The surface this nanobody covers, on a DUF2007 domain-containing protein from a Candidatus Aenigmatarchaeota archaeon, runs from a helical stretch into a strand. It mixes hydrophobic side chains, charges of both signs and exposed backbone.

Here is the target: MDAVFFIKKERYENIKNMLLSDDMVSRQSLDFRDNKVLGMENEGYYLKISGSKESIEKARKIIGSSGKELIGKEKELILKKINEQENDAVAGFGNIFG

And here is the starting nanobody: QVQLQESGGGLVQPGGSLRLSCAASGRTFRIYSMSWFRQAPGKEREFVATANEISGKLFYADSVQGRFTVSRDNAKNTVYLQMNSLKPEDTAVYYCAIRAEIPSYLVLRYWGQGTQVTVSS

A model of the two together, with the target as the first chain:
């Protein structure tokens, strides 16, 4: 399962550290992207998490009001941009999986 | 920018031991964790162990708890996996991975090329 979150710029460092220190969540594929690197106008960060339903639910609780989960076409747009950037990185850096 | 070099794989008898090492080189801004994953033929890649730099904790998959030990040498930017009491089901390609922040505040996981471990009579 994949989920995509937006994380407010001012909360990013705290949320990132909480997610990355959690045993369950940190085992999963976590892909953090600066909105500006993805060509988006709003300041902040996107997180793509790929993993179990339980891990995604725990990530949702950790993020809480510090961000929001993306759904529908907004989610699809961000996934597409992440995949495009990931393909470029693989070409330049070898094996990069989030 | 980040390069991972794994070593220590090979063929070993059941009950035997191997020590894998993985040296990280290149420029990293901040390392969050150093981990081992494995993938057996026809199976999905699975988590084995991690040294989490944020929490300071070591984590293990249930299937290897008590048999495998992950450790780190910070001076050499190297992570080790000591594998004891090896079983045929431990046969897999073992991948080293690090999660690090690079320029532009990207947090990515970088993978090595893998080293084969075969546990067989």
């Amino acid at each position: 399962m994949d989920a995509v979150f937006f994380i407010k710029k001012e909360r990013y460092e705290n949320i990132k550290n909480m997610l990355l220190s959690d045993d369950m969540v940190s085992r999963q594929s976590l892909d953090f992207r600066d909105n500006k690197v993805l060509g988006m106008e709003n300041e902040g960060y996107y997180l793509k998490i790929s993993g179990s339903k339980e891990s995604i639910e725990k990530a949702r609780k950790i993020i809480g009001s510090s961000g929001k989960e993306l759904i529908g076409k907004e989610k699809e747009l961000i996934l597409k941009k992440i995949n495009e950037q990931e393909n470029d990185a693989v070409a330049g850096f070898g094996n990069i999986f989030g | 920018q980040v390069q991972l070099q794994e070593s220590g794989g090979g063929l070993v008898q059941p009950g035997g031991s191997l020590r894998l090492s993985c040296a990280a080189s290149g420029r990293t801004f901040r390392i969050y964790s150093m981990s081992w994953f494995r993938q057996a033929p026809g199976k999905e890649r699975e988590f084995v162990a991690t040294a989490n730099e944020i929490s300071g904790k070591l984590f293990y998959a249930d299937s290897v708890q008590g048999r495998f030990t992950v450790s780190r040498d910070n001076a050499k930017n190297t992570v080790y996996l000591q594998m004891n009491s090896l079983k045929p089901e431990d046969t897999a390609v073992y991948y080293c991975a690090i999660r690090a922040e690079i320029p532009s505040y990207l947090v990515l996981r970088y993978w090595g090329q893998g080293t084969q471990v075969t546990v067989s009579s």

Every structure and every verdict on binding here comes from computation, with no measurement behind it. Numbering runs sequentially along each chain, without an antibody scheme.

At the start, CDR1 and CDR2 lie against the target from K16 to D23, while CDR3 follows S26 to R33. Each trial alters the best design so far, which we call the parent, and is compared with it.

Trial 1 makes Y32->F + N52->T + V107->D + R109->E, and is expected to reduce affinity sharply. No reliable pose emerges, so we can only reason from the parent. There, binder Y32 hydrogen-bonds to target K16, binder N52 and R109 bond to target backbone, and V107 rests on target F32. The substitutions threaten those bonds and put a charge against an aromatic ring, so any could be responsible.

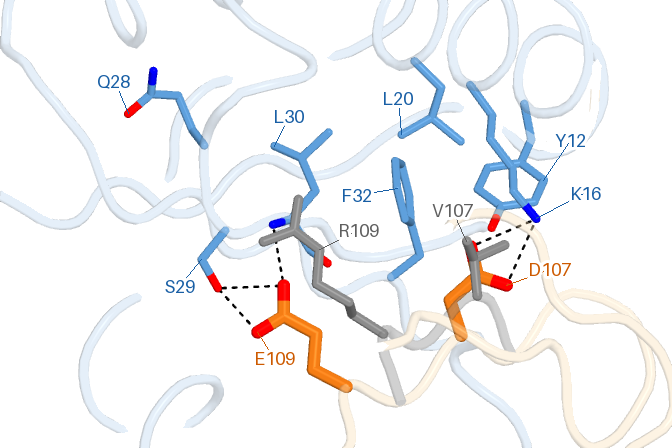
V107->D + R109->E near target Q28, L30 and F32, with old side chains gray, new ones orange and target residues blue. In every panel, a dashed line is a polar contact in that particular model; a bond that most other predictions lack is treated as absent in the text.

Trial 2, R99->Y + S104->T in CDR3, is expected to enhance affinity. Like arginine, Y99 lies against target L20 and L30 and bonds to the backbone of S26 and Q28, but it adds packing on S26 and a bond to the L30 backbone. A ring tipped with a hydroxyl plausibly suits this mix of hydrophobic and polar groups. Position 104 only grazes target V37 either way. Elsewhere, binder I54 gains target N17, binder L108 gains D31, and binder R109 loses its bond to Q28. Both substitutions are carried forward.

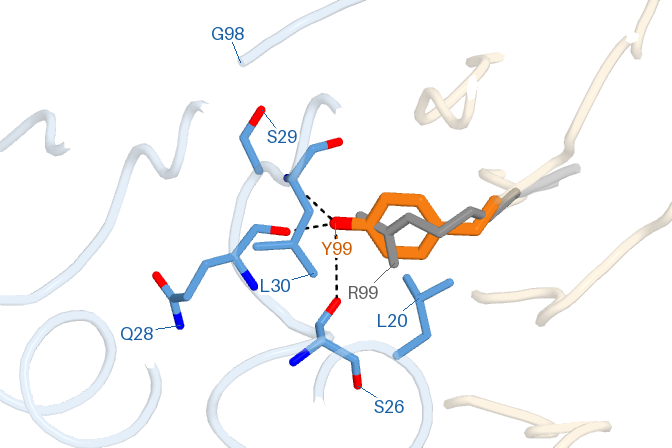
R99->Y among target L20, S26, Q28 and L30.

With L106->S + L108->R, trial 3 is expected to enhance affinity greatly. Binder L106 packs against target R33, whereas serine hardly reaches it. Binder R108 keeps leucine's contact with target D31 and adds a salt bridge to E86, despite coming close to the positive R33. Polar side chains may fit this charged patch better, though we cannot divide the credit. This becomes the parent.

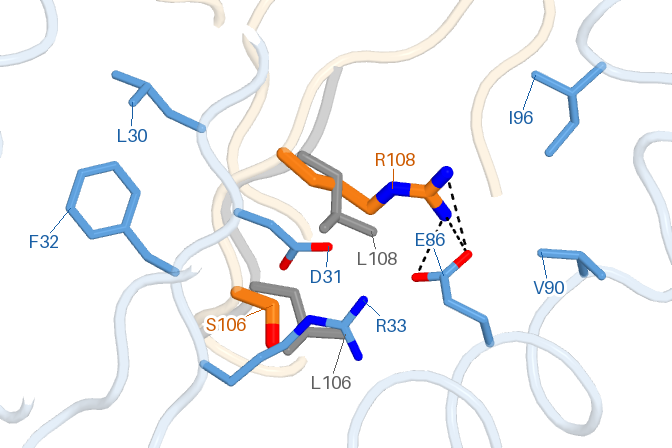
L106->S + L108->R beside target D31, R33 and E86.

Trial 4 tries I54->V + R109->M, which is expected to reduce affinity. In CDR2, valine still covers target N17, L20 and S21, and neighboring S55 gains contact with S21. Methionine, however, cannot replace the hydrogen bonds that this parent's R109 makes to the target backbone at S26, R27 and Q28. That seems the likelier cost, and the parent stays.

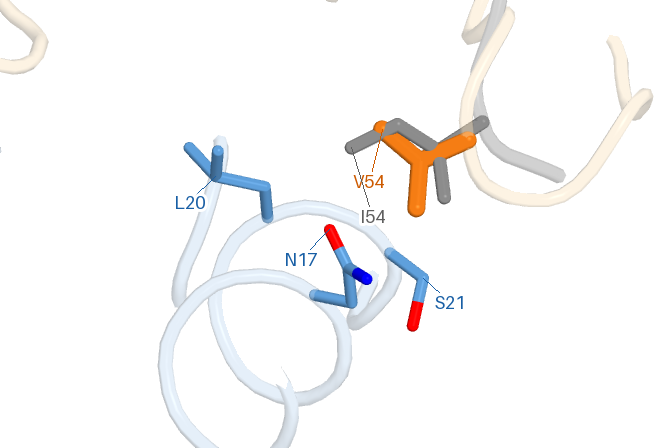
I54->V against target N17, L20 and S21.

Reduced affinity is also expected from trial 5, Y32->L + F59->M. Leucine in CDR1 gives up tyrosine's hydrogen bond and packing with target K16 and merely brushes L20. Methionine in CDR2 keeps the contact with target D23. Binder I54 also loses target S21, and binder E101 comes near the like-charged E13. A looser hold on the helix may explain the result, and neither substitution is kept.

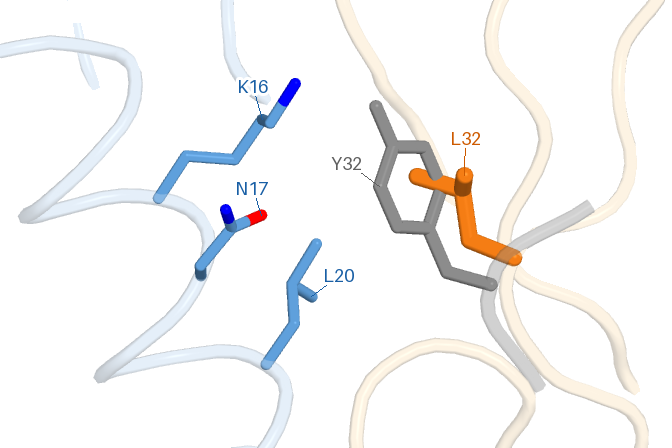
Y32->L beside target K16, N17 and L20.

Trial 6, F59->R + Y99->M, is expected to reduce affinity greatly. Binder R59 gains a salt bridge to target D23, but sits near the target's positive R27. Binder M99 still packs against L20 and L30, yet loses all of tyrosine's bonds to the target backbone. Hydrophobic contact alone seems insufficient there, so far as a paired change can tell us. The parent stands.

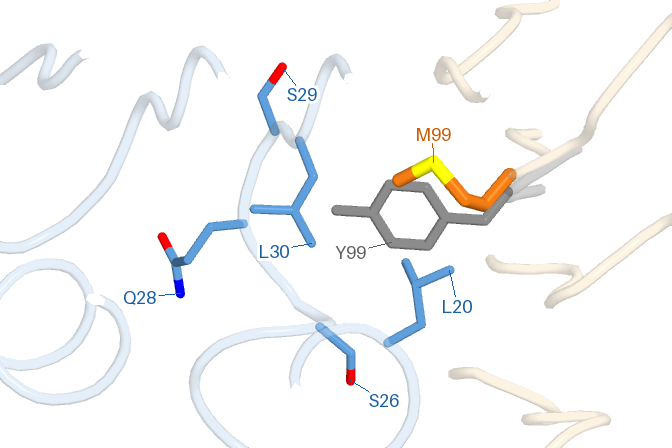
Y99->M among target L20, S26, Q28 and L30.

In trial 7, I54->V + Y99->K is expected to reduce affinity steeply, and is dropped. The model settles on no dependable pose. Since valine at 54 keeps its contacts in trial 4, suspicion falls on lysine, which puts a flexible, charged chain where a ring meets target L20 and L30.

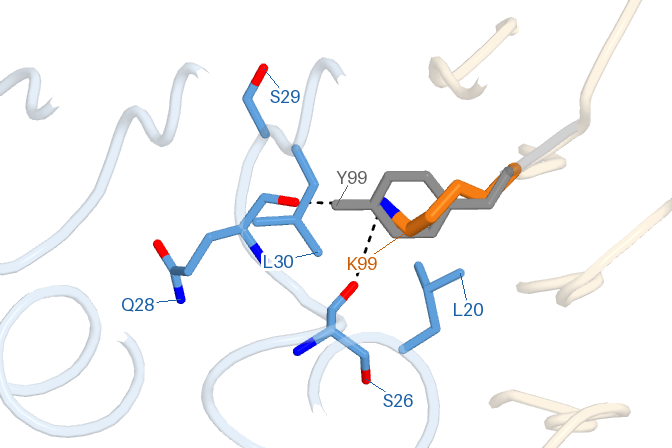
Y99->K near target L20, S26 and L30.

Trial 8 combines Y32->L + I54->V + I102->Y + Y105->G, and is expected to enhance affinity. The pose shifts, and CDR3 positions that had no stable contact now engage: Y102 lies on target F97 and G98, and the G105 backbone bonds to target Y12. Glycine's flexibility may let the loop settle this way. Binder L32 again loses target K16, while V54 keeps its helix contacts. Binder S55 and T104 gain packing on target S21 and V37 respectively, binder R108 leaves D31, and E101 approaches target E13.

Notice that Y32->L and I54->V each appeared in a losing combination. That points toward the CDR3 substitutions as the source of the gain, without proving it. All four enter the parent.

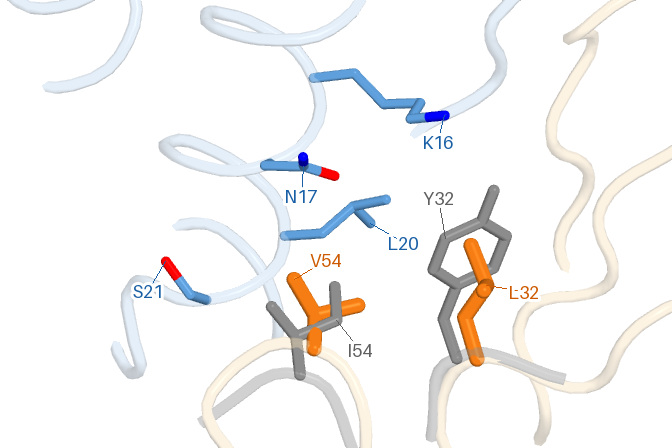
Y32->L + I54->V along target K16, N17, L20 and S21.

Trial 9 brings N52->S + T104->M and is expected to reduce affinity. Serine, perhaps too short, loses the hydrogen bond from CDR2 to the backbone of target L20. Methionine keeps threonine's contact with target V37 and the backbone bond to Y45, but no longer packs against D34. Either loss could matter, and the parent is unchanged.

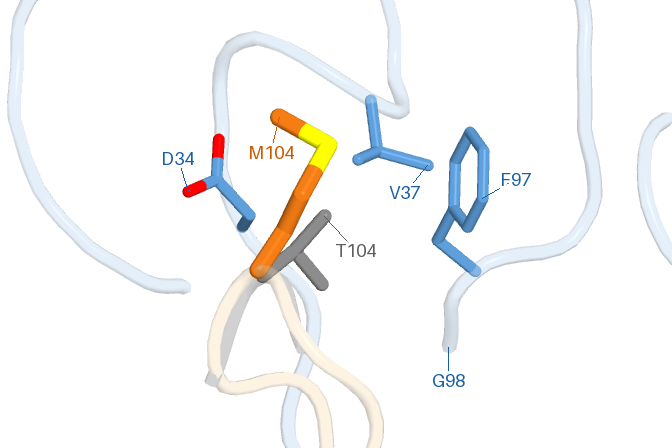
T104->M near target D34, V37 and F97.

Trial 10, S106->T + V107->I, is expected to reduce affinity greatly, although each side chain grows by only one carbon. In the current pose, binder S106 nestles against target G98 and bonds to the backbone of D34 and G98. Threonine loses those bonds and rests on R33 instead. Binder I107 retains valine's packing on target K16 and F32 and its backbone pairing with F32. This suggests a tight fit at 106, and we keep the parent.

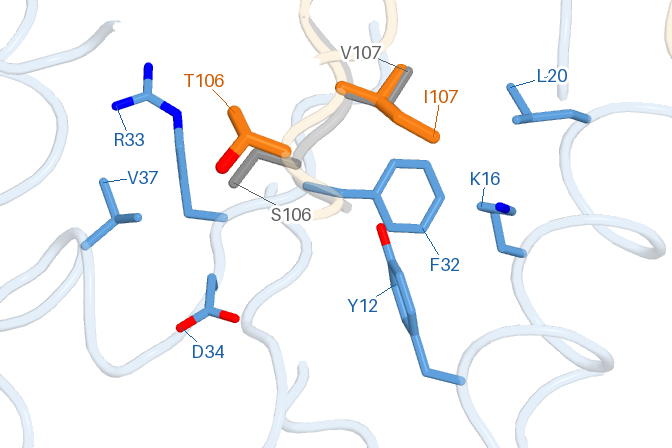
S106->T + V107->I among target K16, F32, R33 and D34.

For trial 11, S55->Y + G105->R + S106->T + R108->A, a large reduction in affinity is expected. Binder Y55 still touches target S21, but R105 loses the bond to target Y12, T106 again trades its bonds for contact with target R33, and A108 lets go of R33. Binder V54 and T104 also lose packing. Disruption of the CDR3 loop is the likely cause, and nothing is retained.

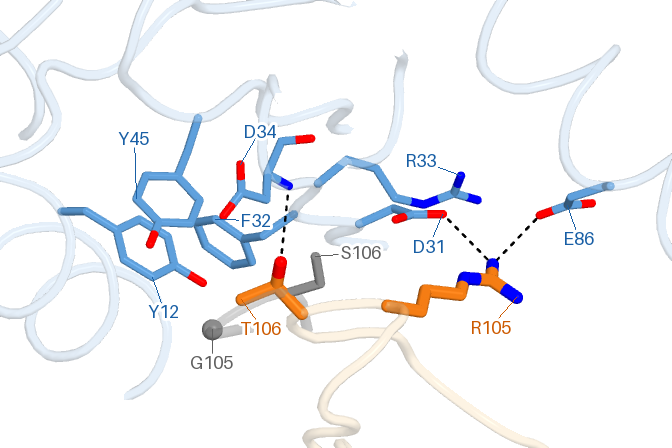
G105->R + S106->T near target Y12, F32, R33 and D34.

Trial 12 makes F59->L + P103->G, which is expected to reduce affinity. Leucine still meets target D23, and position 103 has no lasting contact either way. Binder K57 even gains a salt bridge to D23, while T104 gains a bond to target D34 and loses V37. These contacts do not readily explain the result, though losing proline may loosen the loop. The parent stays.

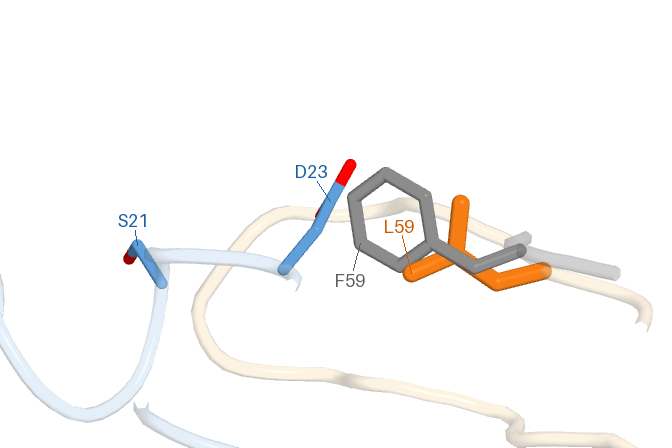
F59->L beside target S21 and D23.

Trial 13, N52->G + F59->I + S106->N + R109->E, is expected to reduce affinity sharply and is set aside. There is no trustworthy pose to inspect. In the parent, N52, S106 and R109 all hydrogen-bond to target backbone. Glycine removes a side chain, asparagine may crowd serine's site, and glutamate cannot donate hydrogen bonds as arginine does.

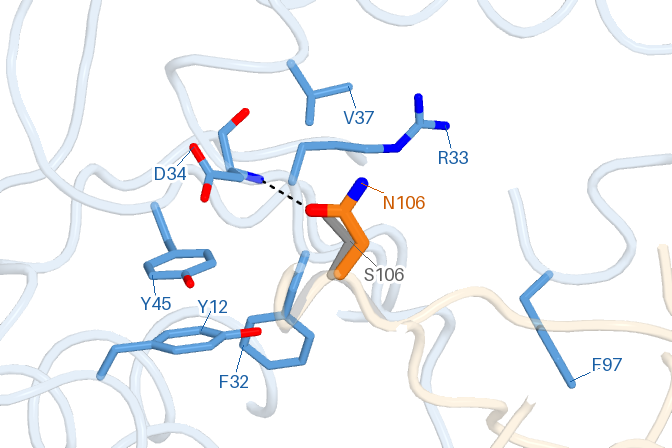
S106->N near target R33, D34 and F97.

In trial 14, Y99->N + T104->F + R108->S + R109->N is expected to reduce affinity greatly, even though new hydrogen bonds appear. Binder N99 keeps tyrosine's bonds, S108 bonds to target R33, and N109 bonds along target S29 to D31. But N99 loses target L20, F104 loses packing on target D34 and V37, and binder R109's bond to R27 and S106's bond to D34 are gone. Apparently the added polar contacts cannot repay those losses. The parent remains.

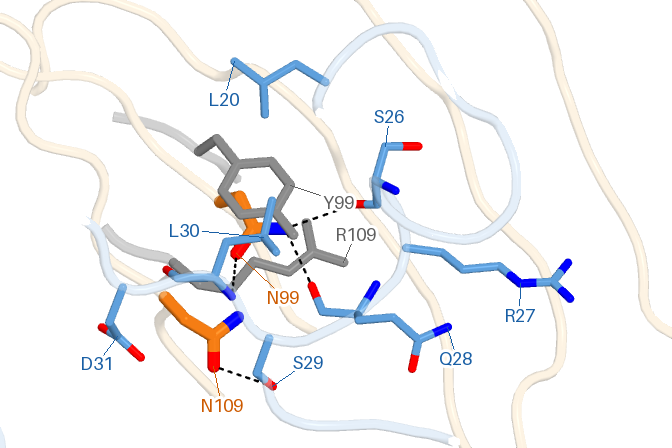
Y99->N + R109->N beside target L20 and S26 through D31.

Trial 15 makes L32->I + Y99->W + Y102->L + S106->A, and greatly reduced affinity is expected. The pose moves. Binder I32 gains packing on target L20, but CDR3 largely disengages: W99 only skims target S26, L102 leaves target F97 and G98, and A106 has no hydroxyl to bond with. The backbone bonds from binder T104 and G105 go too. Tryptophan may be too bulky here, although the other changes could contribute. None is kept.

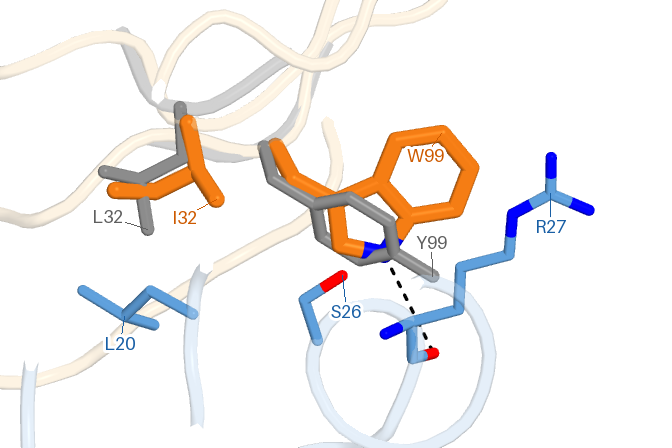
L32->I + Y99->W near target L20, S26 and R27, with the old binder laid onto the new pose.

Trial 16, N52->K + P103->T + V107->L + R109->K, is expected to reduce affinity heavily, leaving the parent in place. Without a credible pose, the cause is uncertain. The lysines may fail to reproduce the bonds from binder N52 and R109 to the backbone of target L20 and R27, and leucine may fit less well than valine against target K16 and F32.

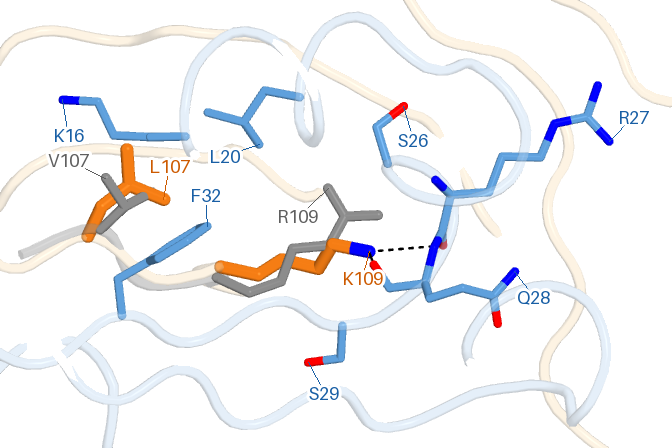
V107->L + R109->K near target K16, R27 and F32.

With Y99->L + V107->L, trial 17 is expected to reduce affinity greatly, and again yields no reliable pose. Leucine at 99 lacks the hydroxyl that reaches the target backbone, while leucine at 107 lacks the beta branching that may favor pairing with target F32. Both are plausible costs, and the pair is dropped.

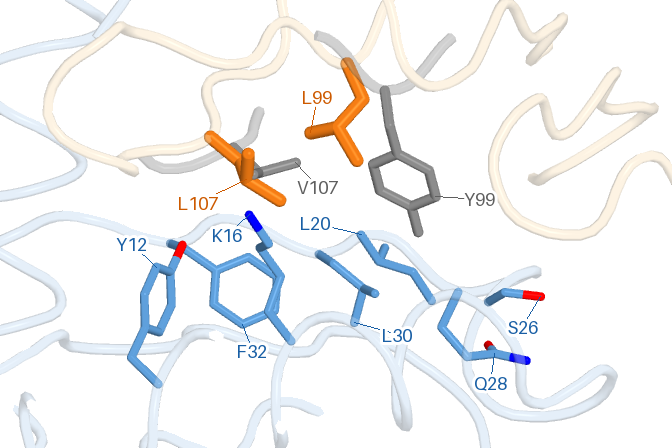
Y99->L + V107->L among target K16, L20, L30 and F32.

Trial 18, G105->D + R108->I, is expected to reduce affinity. Binder D105 keeps the backbone bond to target Y12 and adds packing on Y45. Binder I108 lies on target R33 and V90, removing a like-charge pairing, and further contacts form with target V90, A91 and F93. The contacts look favorable and do not explain the outcome. The parent is retained.

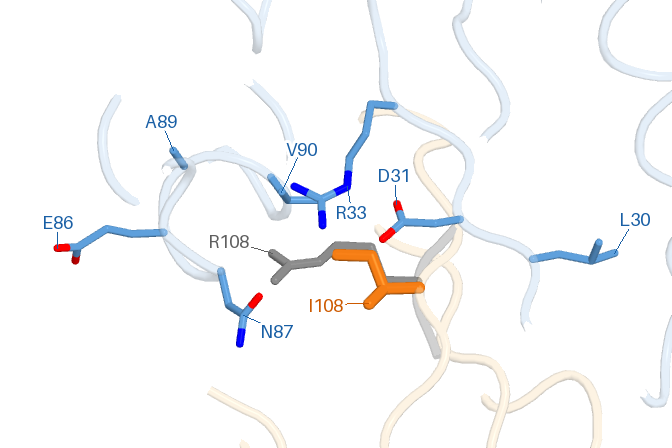
R108->I beside target R33, E86 and V90.

The best design is therefore the one from trial 8, which is expected to enhance affinity greatly over the start. It carries Y32->L + I54->V + R99->Y + I102->Y + S104->T + Y105->G + L106->S + L108->R, and its interface is predicted with confidence.

Here is its sequence: QVQLQESGGGLVQPGGSLRLSCAASGRTFRILSMSWFRQAPGKEREFVATANEVSGKLFYADSVQGRFTVSRDNAKNTVYLQMNSLKPEDTAVYYCAIYAEYPTGSVRRYWGQGTQVTVSS

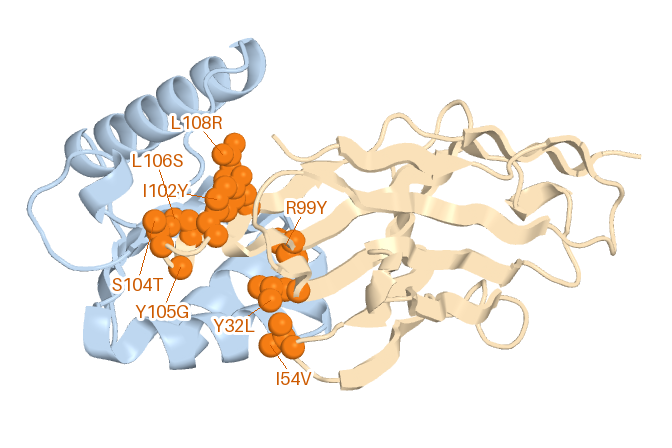
The whole final complex, with the target pale blue, the binder pale orange and side chains that differ from the start as orange spheres.

So what does this target want from a binder? The predictions favor a CDR3 that bonds to exposed target backbone while covering the hydrophobic side chains beside it. Tyrosine at binder position 99 does both, lying on target L20 and L30 and bonding to S26, Q28 and L30. Further along the loop, they favor an aromatic ring at 102 against target F97, threonine at 104 against V37, glycine at 105 beside Y12, a small hydroxyl-bearing serine at 106 for the D34 and G98 backbone, valine at 107 against F32, and arginines at 108 and 109. In CDR2, they favor asparagine at 52 for the target's L20 backbone, a branched hydrophobic residue at 54 on the helix, and phenylalanine at 59 beside D23.

The predictions disfavor combinations that replace binder Y99 or S106, enlarge or charge V107, or give up the hydrogen bonds of N52 and R109. Because substitutions always come in groups here, each single-position preference remains an inference. Across those groups, a new salt bridge or extra hydrogen bonds do not rescue predicted affinity when the central CDR3 contacts are lost.